# Point mutations in a minibinder against Cu-Zn superoxide dismutase

The target was a Cu-Zn superoxide dismutase from Plakobranchidae, a type of enzyme that converts superoxide to oxygen and hydrogen peroxide. The site consisted mostly of loops bearing both hydrophobic and charged side chains.

Target sequence: MLKILAFLLGATFCVCEEMRATCVMDPSTVGAGATVKGVVTFYQRCVDDDMVITVKVEGLEPLAADGSNKKHGFHIHELGDITTGCGATGGHYNPMGVNHGAPEDAIRHVGDFGNLDQTADGRIDVTFRDPVASLFGELSIIGRAVVLHKKEDDLGKGGNAASLANGNAGARVGCCVIGIAKVN

The 72-residue binder faced this site mainly through helices 3 and 4.

Starting binder sequence: QMTPRLREYTSSPEFEELLDSIWREAREIHRETGKPVSEVAGALIARSMKRLAMFFTEEELKEIYREGLRRQ

The predicted pose of the binder on its target:
């Protein structure tokens, strides 16, 4: 009662505690010859705040001269299961049962983070915010999986069924299970 | 098919105020950016689901989300 009333009135009463999560990509999860490794971290101060996502990975193929491999689809998948590789993570985490979209679209999956750009030497080192995904509550991404894709996500605009499901982003070049992390 | 708890919330002044607030913000964003009001309102409804997820189950959230979009 009191928490709901304060929340509805926009009061400065904060009842949430900040949360952190981590996701460690190891090439052995993908299989023999795989090279992508790194860490994805998540931070959220309160449920109403945007999630802050930091992606630090390396081991992607060097950037092609024509830039054809610059963009990589980056998503949350439903299952925190890597027992048989990144395929075990299933499809996109889609608790609302809607089509895949861009991060800014009204209709999107919870983990539709769009594309990340790689550097010339095959690294990604970015921090961004997302207003939909959360570490809190029934729709929390904790225990789900991160998947980094080989190809560009067409953001639901590719004109086929696969576009509305996964953005035609292709092979899963890295993945990890999202775990609760220490808060300082 | 709505549970009594869910009917109570979706008929409540609290839910109406949430939707009114979303429409006001969507109209302001439309004025600033030119983006269609309905597109912006849908995105703001989606954003509100994480807050509601503190109080409702996934199945209840699906119904709230559907009802919010229907009233657009």
């Amino acid at each position: 009662m009191l928490k709901i009333l304060a929340f509805l009135l926009g009061a400065t009463f904060c009842v949430c505690e900040e949360m952190r999560a981590t996701c460690v990509m190891d090439p052995s999860t993908v299989g023999a010859g795989a090279t992508v490794k790194g860490v994805v971290t998540f931070y959220q101060r309160c449920v109403d705040d945007d999630m802050v996502i930091t992606v630090k990975v390396e081991g992607l193929e060097p950037l092609a001269a024509d830039g054809s491999n610059k963009k990589h689809g980056f998503h949350i998948h439903e299952l925190g299961d890597i027992t048989t590789g990144c395929g075990a993570t299933g499809g996109h985490y889609n608790p609302m049962g809607v089509n895949h979209g861009a991060p800014e679209d009204a209709i999107r999956h919870v983990g539709d983070f769009g594309n990340l750009d790689q550097t010339a030497d095959g690294r990604i080192d970015v921090t961004f915010r997302d207003p939909v995904a959360s570490l809190f509550g029934e729709l929390s991404i904790i225990g789900r999986a991160v998947v980094l894709h080989k190809k560009e996500d067409d953001l639901g605009k590719g004109g086929n069924a696969a576009s509305l499901a996964n953005g035609n982003a292709g092979a899963r070049v890295g993945c990890c299970v999202i775990g609760i992390a220490k808060v300082n | 098919q709505m549970t009594p708890r869910l009917r109570e919330y979706t008929s409540s002044p609290e839910f109406e105020e949430l939707l009114d607030s979303i429409w006001r913000e969507a109209r302001e964003i439309h004025r600033e950016t030119g983006k269609p009001v309905s597109e912006v309102a849908g995105a703001l409804i989606a954003r509100s689901m994480k807050r509601l997820a503190m109080f409702f189950t996934e199945e209840e959230l699906k119904e709230i989300y559907r009802e919010g979009l229907r009233r657009q």

All structures and changes in binding described here were computed, not measured. Each design added one mutation to the template, meaning the best binder up to that point.

## 1. A43F

The binder with A43F was predicted to outbind the starting template by a large margin. On binder helix 3, Ala43 had touched only target Ala106, whereas Phe43 also reached Glu104, Pro131 and Val132. The ring probably buried surface across two target loops that a methyl group could not span. This design became the template.

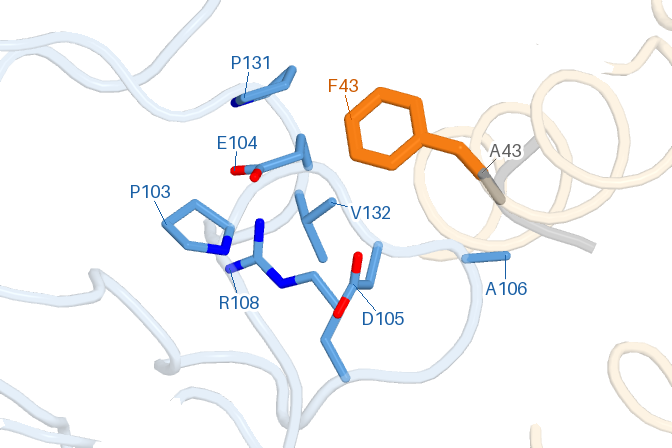
A43F, with the old side chain in gray, the new one in orange and target residues, including Glu104, Ala106, Pro131 and Val132, in blue. The close-ups each come from a single predicted structure, whose polar contacts are dashed; the text follows the consensus of the predictions, so the two can differ.

## 2. E58F

For E58F versus the template, the advantage in predicted binding went to the template. Glu58, on binder helix 4, had rested against target Pro95. Phe58 added target Tyr93, Glu138 and Leu139, while binder Leu61 replaced Met49 in contact with target Met96. A bulky, rigid ring may have suited this partly polar patch poorly, and the mutation was dropped.

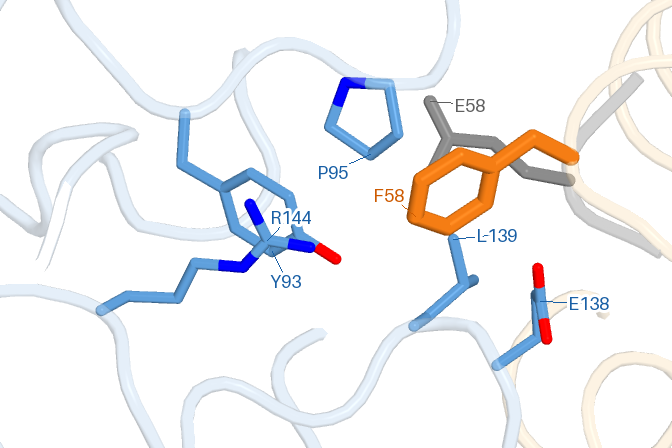
E58F beside target Tyr93, Pro95, Glu138 and Leu139.

## 3. G42Y

For the G42Y variant, predicted affinity fell far below the template's. Gly42, on binder helix 3, had only grazed target Ala106, and Tyr42 lay against it without finding other partners. There may have been too little room for a large side chain. Glycine was kept.

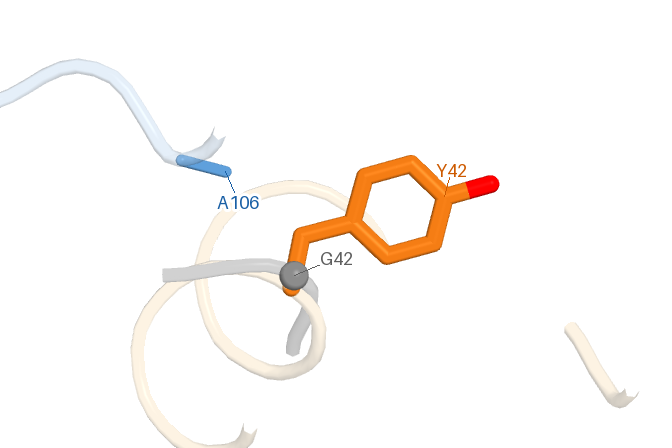
G42Y beside target Ala106.

## 4. F43M

Following F43M, the binder was predicted to bind about as strongly as before. Met43 retained target Glu104 and Val132, gained Asp105 and lost Ala106 and Pro131, while binder Met49 left target Met96. A flexible hydrophobic chain apparently could stand in for the ring, but the template kept Phe43.

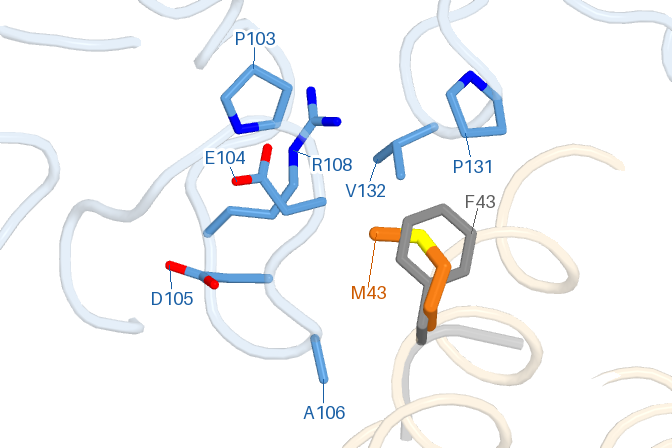
F43M among target Glu104, Asp105, Ala106, Pro131 and Val132.

## 5. E58V

The binder with E58V roughly matched the template in predicted binding. Val58 kept target Pro95 and added Glu138. Elsewhere, binder Leu61 gained target Met96, and binder Tyr65 lost target Val98. The negative charge seemed dispensable, though removing it brought no benefit, and Glu58 stayed.

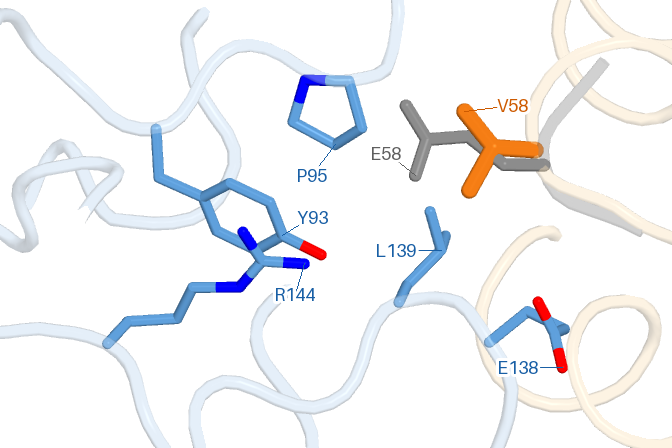
E58V near target Pro95 and Glu138.

## 6. R66H

For R66H versus the template, predicted binding favored the variant. Arg66, on binder helix 4, had made no lasting target contact, whereas His66 hydrogen-bonded to the backbone of target Met96. Binder Glu58 also gained a hydrogen bond to target Tyr93 and a salt bridge to Arg144, while binder Met49 lost target Met96. The shorter, less mobile histidine may have been better placed to meet the backbone. R66H joined A43F in the template.

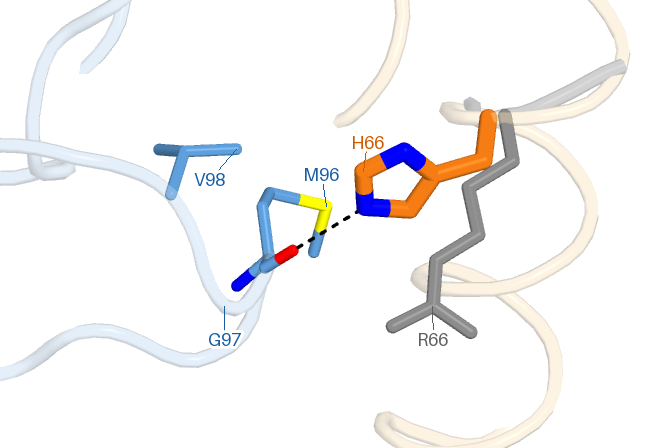
R66H beside target Met96, Gly97 and Val98.

## 7. K50H

For the K50H variant, computed affinity dropped steeply relative to the template. Lys50, on binder helix 3, had lain against target Val47, Asp48 and Ser134 and hydrogen-bonded to the backbones of Asp49 and Pro131. His50 bonded instead to the backbones of target Val47, Pro131 and Val132, and binder Glu58 lost its bond to target Tyr93. Lysine's reach and positive charge probably suited these carbonyls and nearby acids better, and it was retained.

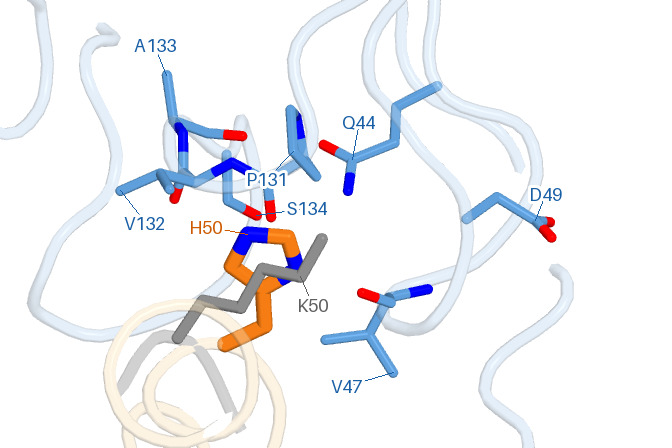
K50H among target Val47, Asp49, Pro131, Val132 and Ser134.

## 8. K50F

Following K50F, the binder was expected to bind far more weakly. Phe50 could not be placed reliably, so its contacts were uncertain. Its ring could not donate lysine's hydrogen bonds, a plausible reason for the loss. The template was unchanged.

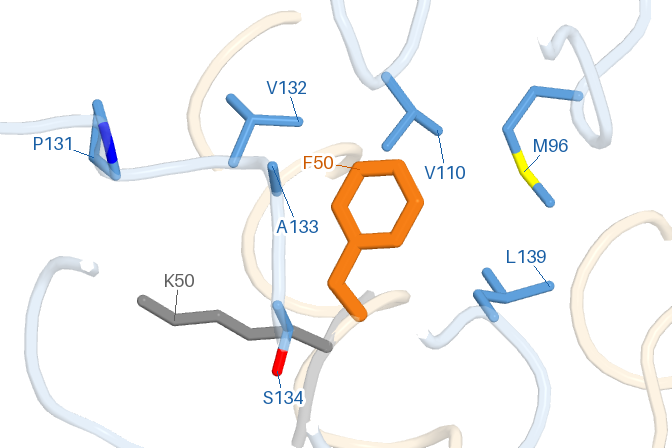
K50F with target Pro131, Val132, Ala133 and Ser134.

## 9. E59R

The binder with E59R was predicted to perform about as well as the template. Neither side chain at this helix 4 position engaged the target consistently, which probably explained why reversing the charge mattered little. The mutation was not kept.

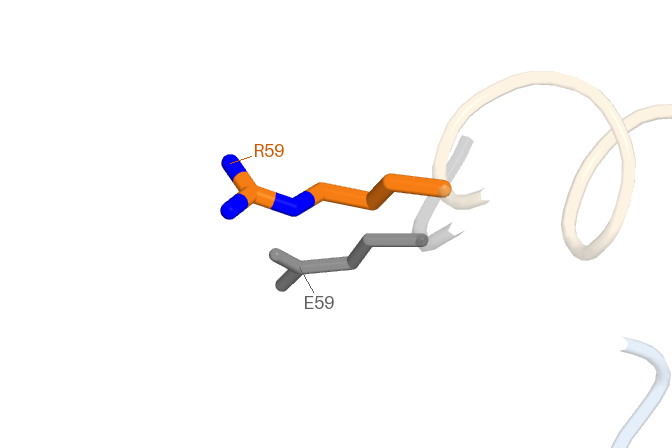
E59R, with no target residue near enough to be drawn.

## 10. R47I

R47I versus the template was essentially a tie in predicted binding. On binder helix 3, both side chains leaned on target Pro131, suggesting that nonpolar carbon was enough for this contact. Nearby, binder Phe43 and Lys50 picked up packing contacts, while Lys50 and Arg51 stopped packing against target Asp48. Arg47 remained.

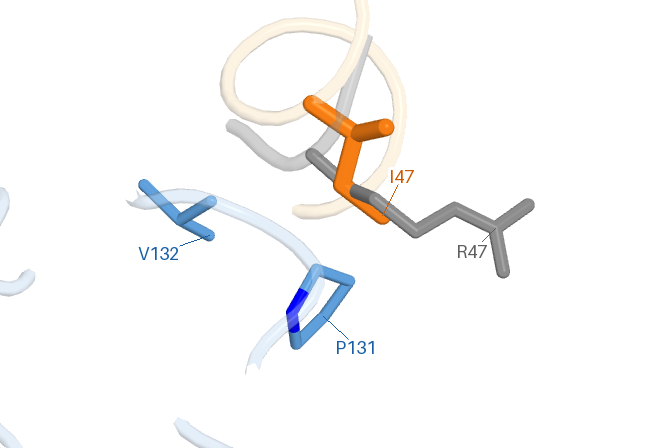
R47I beside target Pro131 and Val132.

## 11. E58L

For the E58L variant, modelled affinity stayed about level with the template's. Leu58 kept target Pro95 and traded the polar bonds to Tyr93 and Arg144 for contact with Glu138 and Leu139. Binder Ala53 lost target Gly137. The new packing may have offset the lost bonds, and the template kept Glu58.

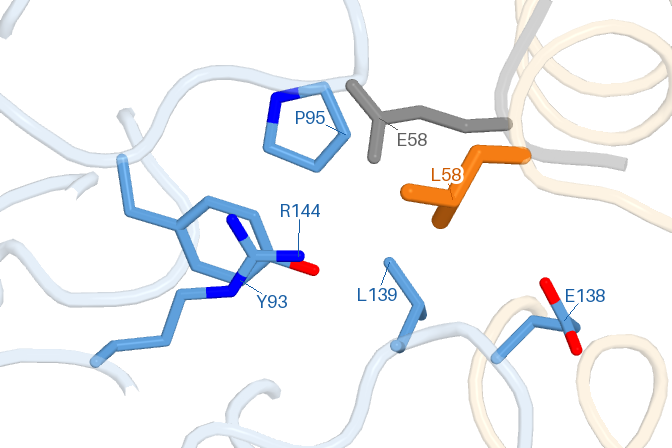
E58L among target Tyr93, Pro95, Glu138, Leu139 and Arg144.

## 12. T57R

Following T57R, predicted binding was about as strong as before. In the binder loop between helices 3 and 4, threonine and arginine alike only brushed target Glu138. No salt bridge appeared despite the opposite charges, and the mutation was set aside.

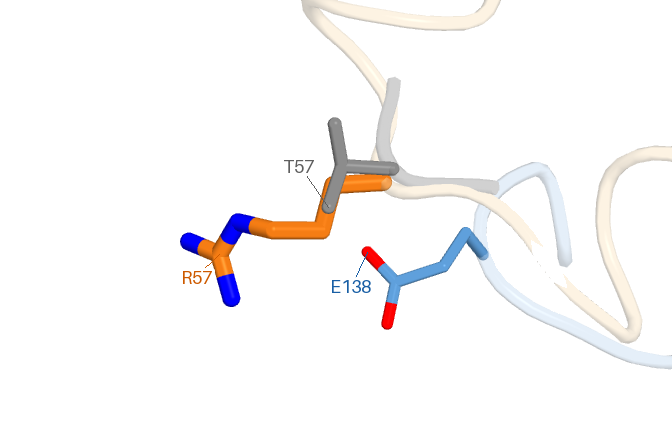
T57R near target Glu138.

## 13. K62L

The binder with K62L was predicted to underperform the template by a wide margin. On binder helix 4, both residues touched target Met96, which binder Met49 now also reached. Binder Glu58 lost its bonds to target Tyr93 and Arg144, but E58L had shed those without penalty, so the contacts did not fully explain the drop. Lys62 was kept.

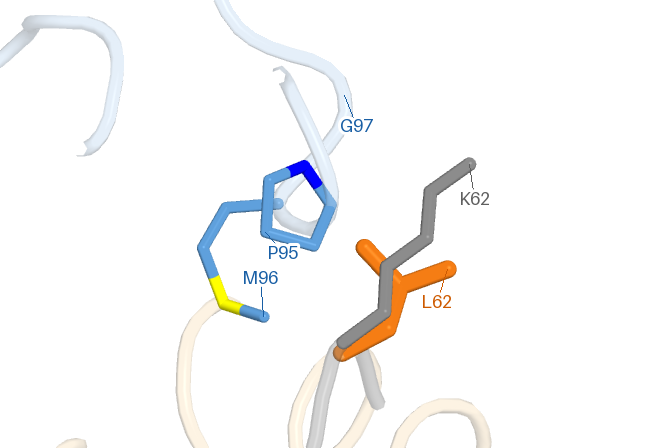
K62L beside target Pro95, Met96 and Gly97.

## 14. L61Y

For L61Y versus the template, predicted binding strongly favored the template. Leu61, on binder helix 4, had sat against target Leu139, and Tyr61 added Met96. Contacts also shifted along helix 3, where, despite some gains, binder Phe43, Arg47 and Lys50 lost target Val132, Pro131 and Asp48, respectively. The larger ring may have changed how the binder was seated. Leu61 stayed.

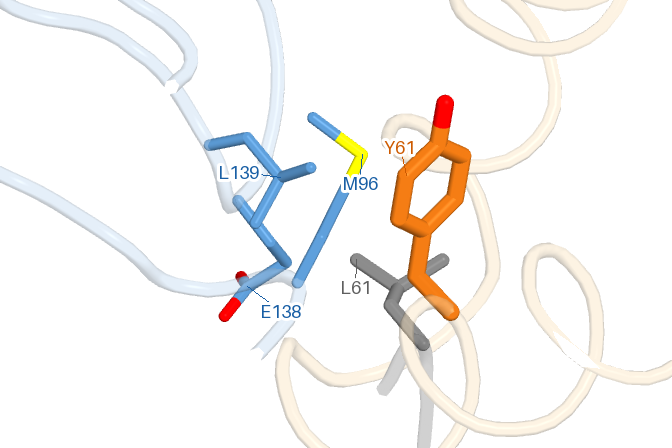
L61Y near target Met96, Glu138 and Leu139.

## 15. A53S

For the A53S variant, predicted affinity held roughly level. Like alanine, Ser53 on binder helix 3 nestled against target Gly137, Glu138 and Leu139, with a backbone-to-backbone hydrogen bond to Glu138. Binder Tyr9 also gained target Leu8. Serine was apparently small enough to preserve the close approach, but it was not adopted.

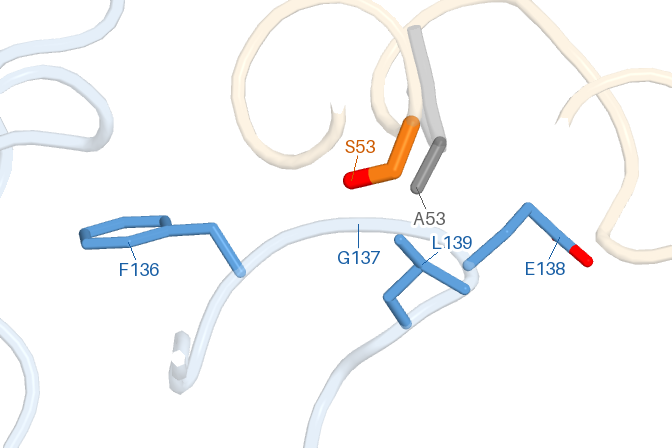
A53S beside target Phe136, Gly137, Glu138 and Leu139.

## 16. K50M

Following K50M, the binder was predicted to bind much more weakly. The placement of Met50 was too uncertain to assign contacts. Methionine approaches lysine in length but lacks its charged amine, suggesting that reach could not replace the bonds to target Asp49 and Pro131. The template kept Lys50.

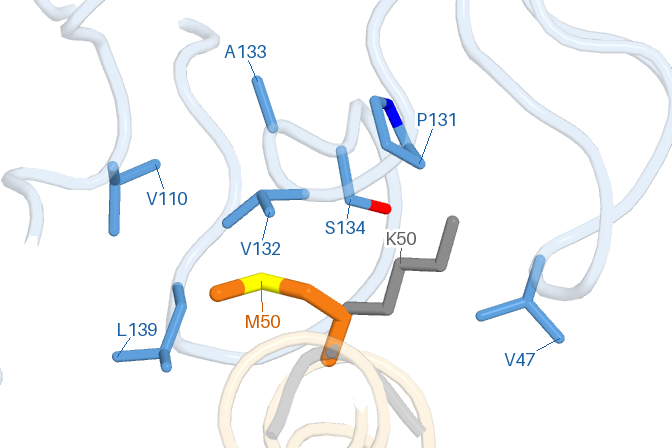
K50M with target Val47, Pro131, Val132 and Ser134.

## 17. H66Y

The binder with H66Y fell short of the template in predicted binding. Tyr66 kept the hydrogen bond to the backbone of target Met96 and added one to Gly97. Binder Glu58 lost its bond to target Tyr93 and gained contact with Leu139. These changes offered no clear explanation for the decline, and His66 was retained.

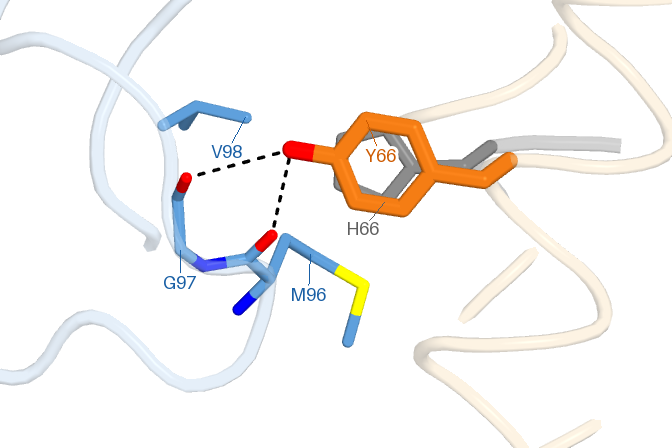
H66Y beside target Met96, Gly97 and Val98.

## The best design and the target's preferences

The best design was A43F/R66H, which was predicted to bind far better than the start and had a confidently modelled interface.

Final binder sequence: QMTPRLREYTSSPEFEELLDSIWREAREIHRETGKPVSEVAGFLIARSMKRLAMFFTEEELKEIYHEGLRRQ

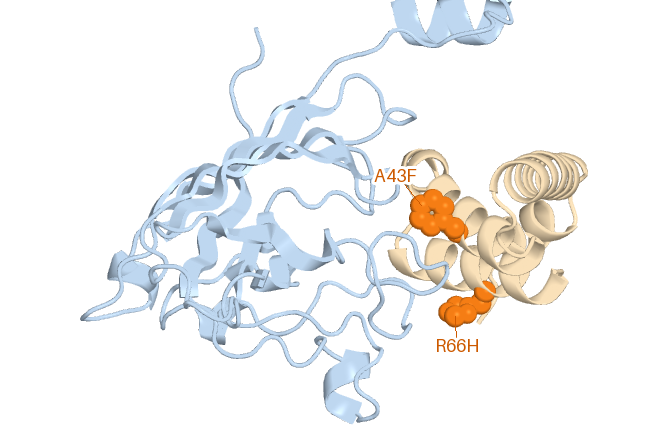
The whole complex, with the target in pale blue, the binder in pale orange and the A43F/R66H side chains as orange spheres.

On binder helix 3, the predictions favored a large hydrophobic residue at position 43, phenylalanine or methionine, against target Glu104 and Val132. They strongly favored lysine at 50, bridging the backbones of target Asp49 and Pro131. Alanine or serine served at 53, beside the backbone of target Glu138. Binder Arg51 paired with target Asp48, and binder Met54 covered target Val47 and Phe136, though neither was varied.

On helix 4, they favored leucine at 61 against target Leu139, with lysine at 62 and histidine at 66 engaging target Met96 alongside the untested binder Tyr65. Binder position 58 accepted glutamate, valine or leucine, and positions 47, 57 and 59 each tolerated the one mutation tried.

The predictions argued against replacing binder Lys50, against leucine at 62, and against the large aromatic rings tried at 42, 58, 61 and 66, even where those rings made additional contacts.